The target is ribosome-binding factor A from Myxococcia.

Target sequence: MPAQRPERVSRQILQEVSTMVECDLADPRLEPVTFTGARMSPDLRVAWIYYSRMPAAGSDGQNSDAEIEECERALARAAGLLKREVGKRLRLRYVPDLRFRYDDSLERADRIAKLLEDDE

Starting minibinder: QPRPIHVFIRSDPERSKAYLERLPPEVRRALEAGAVIVEFNGVRYLRVDRRPGESKEEFRRRIAAAFERLAQ

Predicted starting complex, target first:
């Protein structure tokens, strides 16, 4: 559908959220966060924003559940401010709620490959 | 179906250096050489750092241009 195409809106939201988290929010808990995508809910009321956490240099490449929860809480605390600013910058008639979800697709793919290797 | 991406938009050079050191060496080298988008092992990396003296509007325009390239 040409008007309010969900993919275009979600891409614009991803762009603006990524920008604001870096430029307007100086929260050290968000420093390792990278955003990996966004999608609109079918009713266009929610924008799901996917993120990952960059592991510490020299670590085993994994994040603890506590580290992920810390990022999620920090993003959730910022969600109201981010929603208001997104609405202003994109001039949206109806501004969706911003919900954040950790993206473990790369970790899951690696785990599946190891399971196939080990013949579980 | 979007491929995974890591979006790095940094206004502080020290923070930019810190996150680059966490990346695979091949990705870090390409980004340090000036690449805006790098693909390595099925993952895309987008980097836009603010330049000295760049206005906020100029910076945002460069971010928008990078995202348009990404959406191709």

All structures and binding effects described here come from prediction, and none has been measured.

## Mutant 1: F67→Q

Binder F67, in helix 3, rests against target L14 and Q15. With glutamine there, the predicted grip on the target loosens. The mutant cannot be placed reliably, so its contacts are unknown, but a polar amide is probably a poor substitute for the greasy ring.

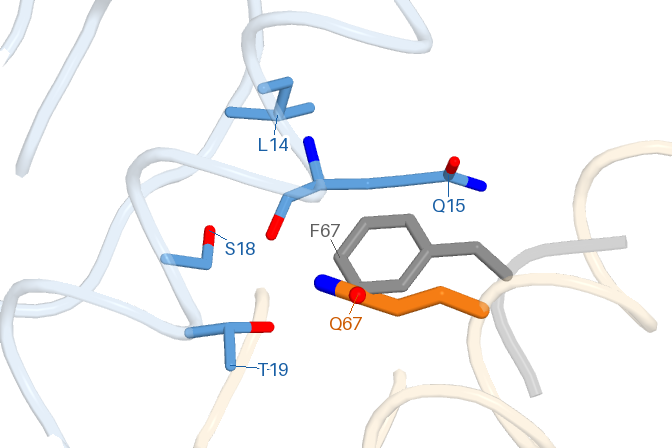
F67→Q beside target L14, Q15, S18 and T19, with the old side chain gray, the new one orange and target residues blue. The close-ups each come from a single predicted structure, whose polar contacts are dashed; only those that persist from model to model count as bonds in the text.

## Mutant 2: A64→R

Binder A64, also in helix 3, only grazes target Q15. The arginine mutant may well bind as tightly as the running best, going by the prediction. R64 likewise just brushes Q15, so its length and charge seem to find no use. The starting design stays.

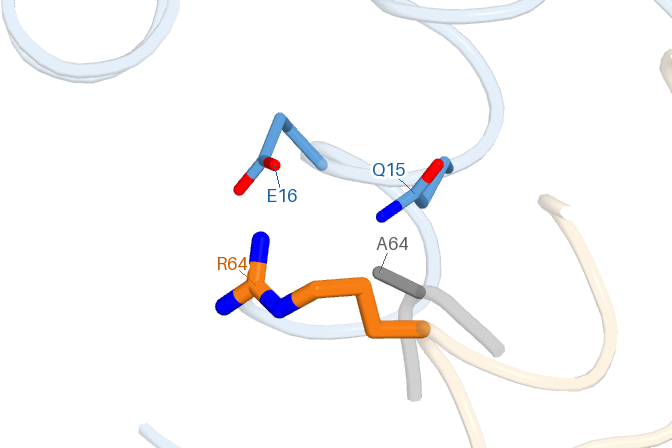
A64→R with target Q15 and E16.

## Mutant 3: P4→K

Binder P4, in the loop before strand 1, has only marginal contact with target L106. The lysine mutant's predicted grip is tighter than before, and it becomes the running best.

K4 forms a salt bridge with target D103 and leans on S105. Binder I5 gains a backbone-to-backbone hydrogen bond with target T36, and binder R10 bonds to the backbone of target V33. The benefit could come from the new polar contacts, or from releasing proline's constraint so the strand pairs better.

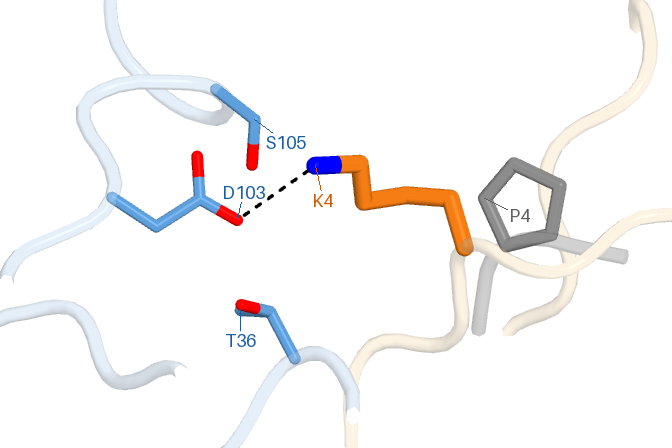
P4→K near target T36, D103 and S105, with the old binder laid onto the new pose.

## Mutant 4: F67→M

In the running best, binder F67 lies against target Q15. Changing it to methionine is predicted to be very harmful to binding. M67 reaches target L14 and Q15, while binder F8 loses contact with target T34. Hydrophobicity alone seems insufficient, perhaps because a flexible chain cannot reproduce a broad, rigid ring.

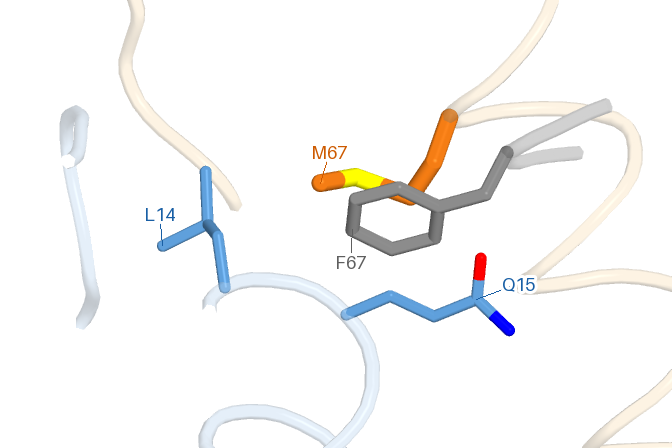
F67→M with target L14 and Q15.

## Mutant 5: A64→P

Proline replaces binder A64, at the fringe of target Q15. The modelled grip loosens. P64 still skims Q15, and some contacts appear elsewhere, but binder A71 comes off target R11 and binder Y19 off target L106. Proline cannot donate a backbone hydrogen bond, so it probably distorts helix 3.

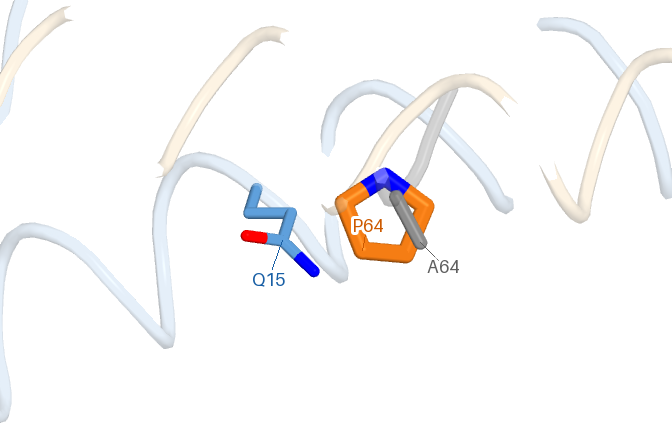
A64→P with target Q15.

## Mutant 6: K4→E

This change reverses the charge of binder K4, which pairs with target D103 and touches S105. By prediction, the mutant may well bind as tightly as the running best, so K4 stays.

E4 hydrogen-bonds to target S105 and finds its own salt bridge, with target R108. This patch offers a partner for either charge, suggesting that the earlier gain did not depend on a positive one.

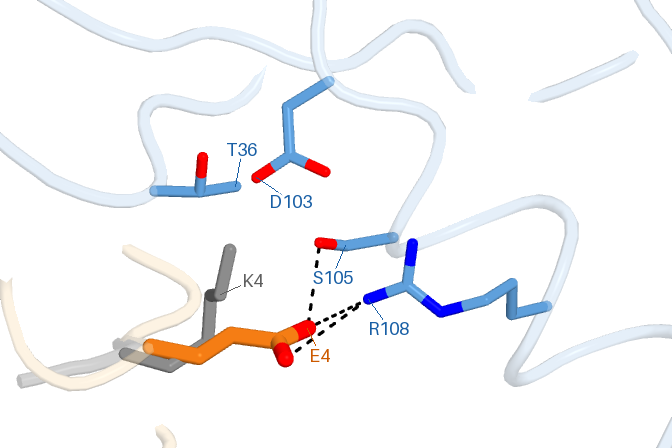
K4→E with target T36, D103, S105 and R108.

## Mutant 7: R10→Y

Binder R10, on strand 1, has three target partners: E22 by salt bridge, the V33 backbone by hydrogen bond, and M54 by packing. The tyrosine mutant's computed grip is tighter than before, and the change is carried forward.

Y10 keeps only the V33 bond. Binder Y19 trades target L106 for a bond to the target's P32 backbone, and binder R22 picks up target M54. The salt bridge appears dispensable, and the gain may come from helix 1 settling differently.

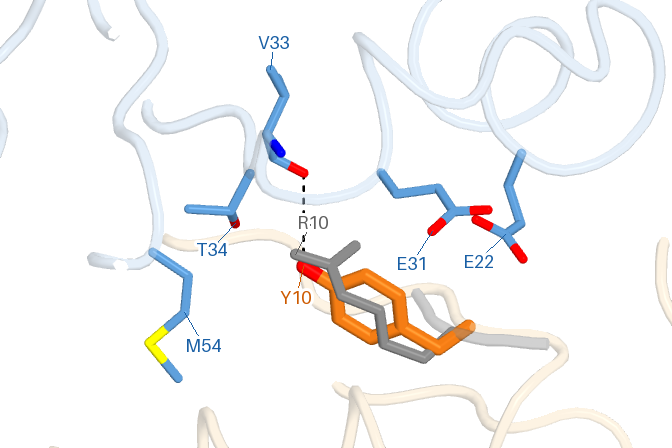
R10→Y with target E22, E31, V33, T34 and M54.

## Mutant 8: I5→S

Binder I5, on strand 1, pairs backbone to backbone with target T36. Serine here is predicted to do great harm to binding. S5 loses that bond and only brushes target T36 and G37. Although the bond belongs to the main chain, a branched, strand-favoring side chain probably helps hold it in position.

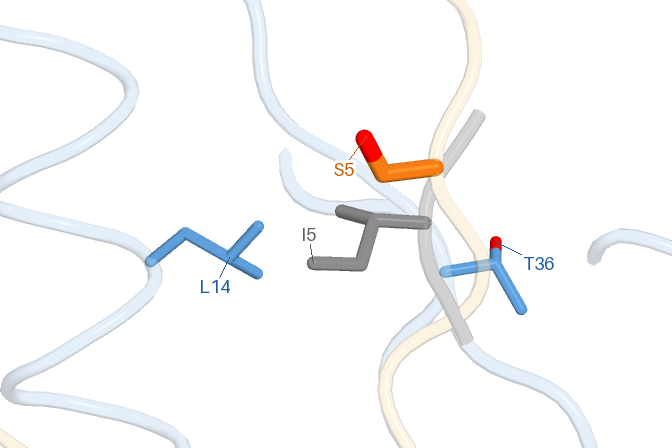
I5→S with target L14 and T36.

## Mutant 9: I63→A

Binder I63, in helix 3, makes light contact with target T19 and C23. With alanine, the predicted grip loosens sharply. A63 still grazes T19, and so small a contact difference doesn't explain the result. Isoleucine may support the binder's own core or fill space beneath the interface.

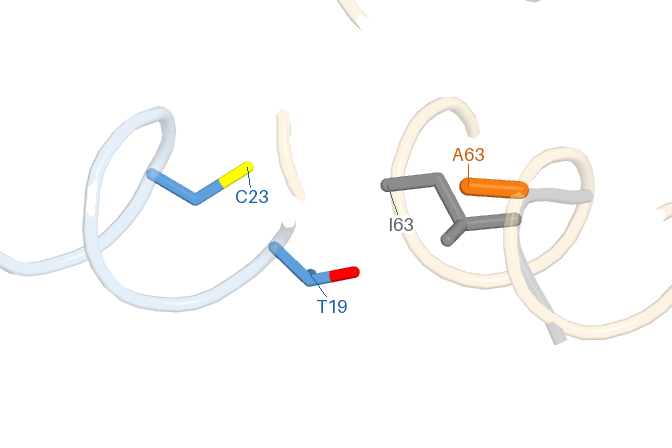
I63→A with target T19 and C23.

## Mutant 10: A64→M

Binder A64, which hardly reaches target Q15, now becomes methionine. The prediction is that this mutant may well bind far less tightly than the running best.

M64 skims target Q15, E16 and T19, the binder shifts, and binder S11 loses its hydrogen bonds to target E22. Since arginine is tolerated in the starting design, size alone is an unlikely cause. The greasy chain may favor a poorer docking position.

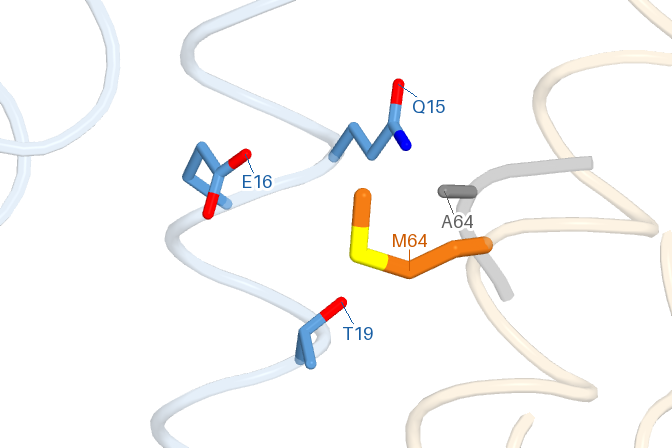
A64→M with target Q15, E16 and T19.

## Mutant 11: V7→W

Binder V7, in the middle of strand 1, hydrogen-bonds through its backbone to target T34 and F35 and nestles against F35. The tryptophan mutant's modelled grip is much looser than before. W7 makes only glancing contact with target T34, F35 and T36, and the binder moves. The indole is probably too bulky to let the strands pair.

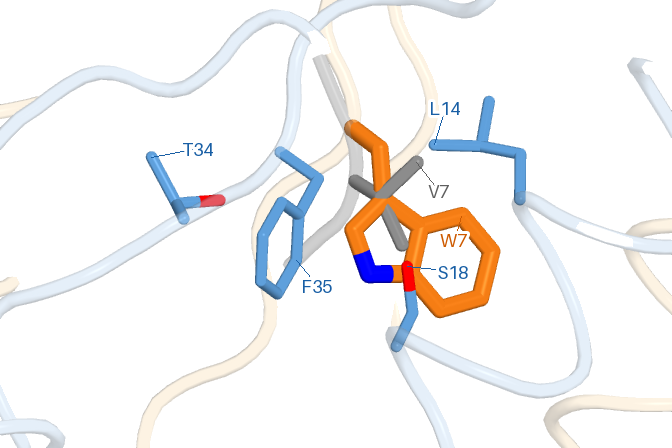
V7→W with target L14, S18, T34 and F35.

## Mutant 12: R15→M

Binder R15, in helix 1, forms a salt bridge with target E22 and lies along target E31, bonding to its backbone. The change to methionine is very damaging to predicted binding. M15 is left touching target P32. It offers length without charge or a side-chain hydrogen bond donor, both of which this acidic patch likely rewards.

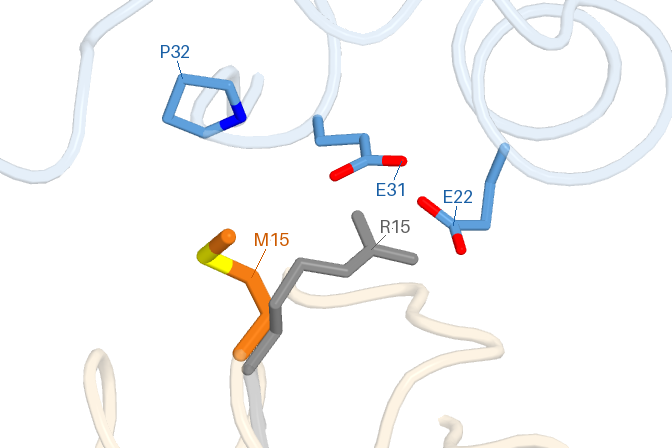
R15→M with target E22, E31 and P32.

## Mutant 13: F67→A

This change removes the ring that binder F67 sets against target L14 and Q15. The computed grip loosens greatly, and no dependable bound arrangement emerges. Together with glutamine and methionine, alanine suggests that the ring's size and shape help seat helix 3.

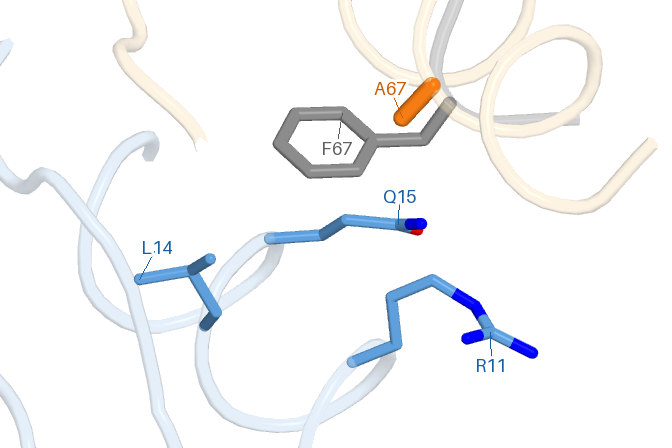
F67→A with target R11, L14 and Q15.

## Mutant 14: F8→I

Binder F8, on strand 1, sits against target T34. The isoleucine mutant may well bind more tightly than the running best, according to the prediction, and it takes over that role.

I8 has no persistent target contact, so the effect is probably indirect, perhaps through isoleucine's preference for strands. Its neighbors rearrange: binder V7, Y10 and Y19 gain contacts with target S18, T34 and L106 respectively, while V7 and Y19 give up their hydrogen bonds to target T34 and P32.

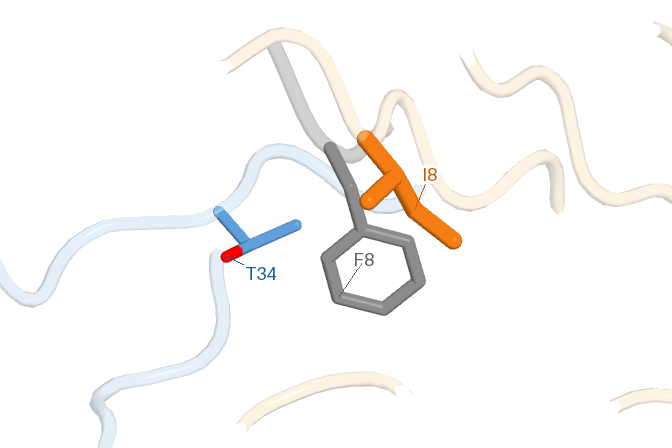
F8→I with target T34.

## Mutant 15: A18→G

Binder A18, in helix 1, just brushes target M54. The glycine mutant's predicted grip is no tighter or looser than before, so alanine stays. G18 keeps the faint contact, while binder R22 loses a salt bridge with target D110. Neither the methyl group nor that bridge seems to matter much.

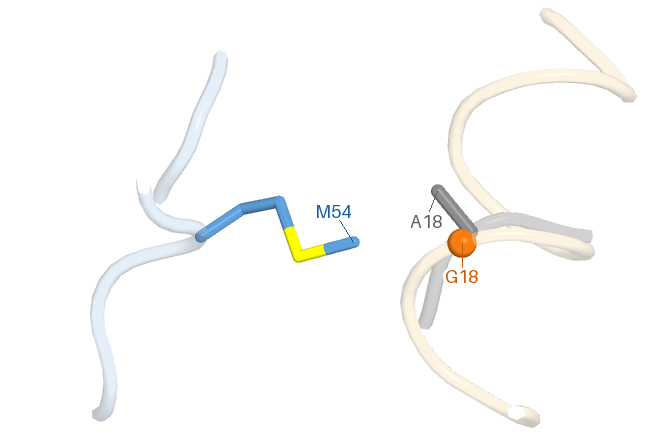
A18→G with target M54.

## Mutant 16: Y19→T

Binder Y19 reaches from helix 1 to target T34 and L106. Threonine is predicted to hurt binding badly. T19 of the binder only grazes target M54, and binder V7 and I9 both lose target S18. The short side chain probably cannot span the gap that tyrosine fills.

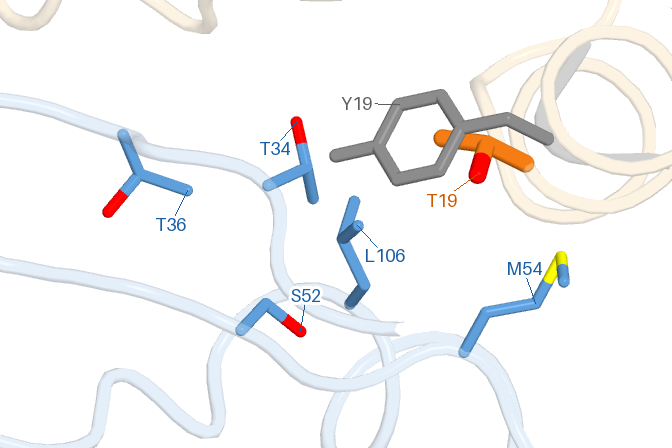
Y19→T with target T34, T36, S52, M54 and L106.

## Mutant 17: K56→I

Binder K56, in helix 3, touches target C23 and hydrogen-bonds to its backbone. With isoleucine, the modelled grip neither tightens nor loosens, and lysine is retained. I56 keeps the C23 contact without the bond, which suggests that the bond adds little or that packing compensates.

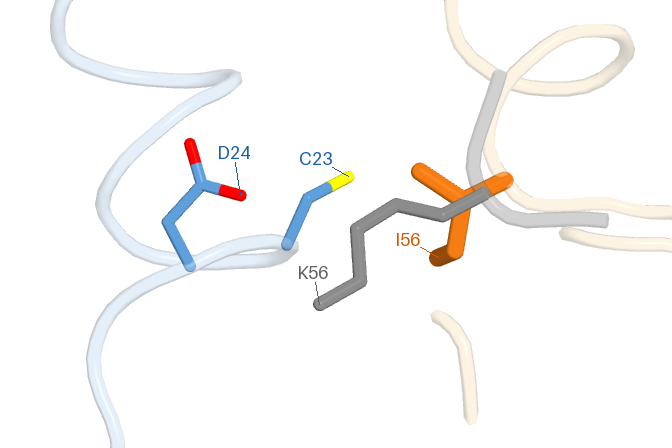
K56→I with target C23 and D24.

## What this target wants

The best design combines P4→K, R10→Y and F8→I. It is predicted to bind far better than the start, with a confidently modelled interface.

Final sequence: QPRKIHVIIYSDPERSKAYLERLPPEVRRALEAGAVIVEFNGVRYLRVDRRPGESKEEFRRRIAAAFERLAQ

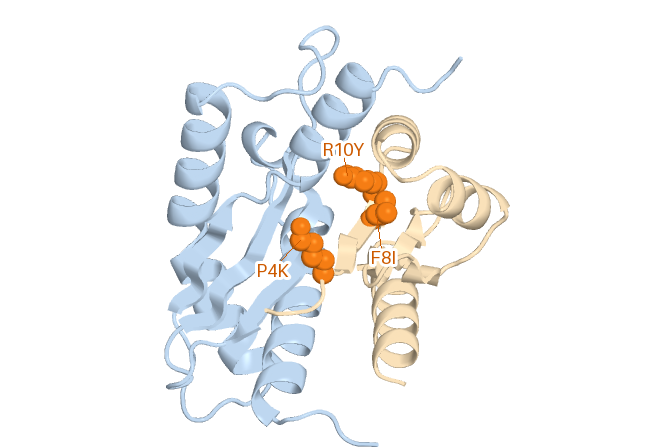
The final complex, with the target pale blue, the binder pale orange and side chains that differ from the start as orange spheres.

The predictions favor a binder strand that pairs with target F35 and T36, using compact, branched hydrophobic residues at binder positions 5 and 7. Along that strand they prefer isoleucine to phenylalanine at 8 and tyrosine to arginine at 10. Just before it, position 4 suits a long polar side chain of either charge.

On the binder's helices, they favor arginine at 15 facing target E22 and E31, tyrosine at 19 reaching target T34 and L106, isoleucine's bulk at 63, and phenylalanine at 67 against target Q15. Binder positions 18 and 56 tolerate the changes tried.

Predicted binding suffers with serine at 5, tryptophan at 7, methionine at 15, smaller side chains at 19 or 63, or loss of the ring at 67. Position 64 accepts alanine or arginine, but proline and methionine are disfavored there, even though the site hardly meets the target.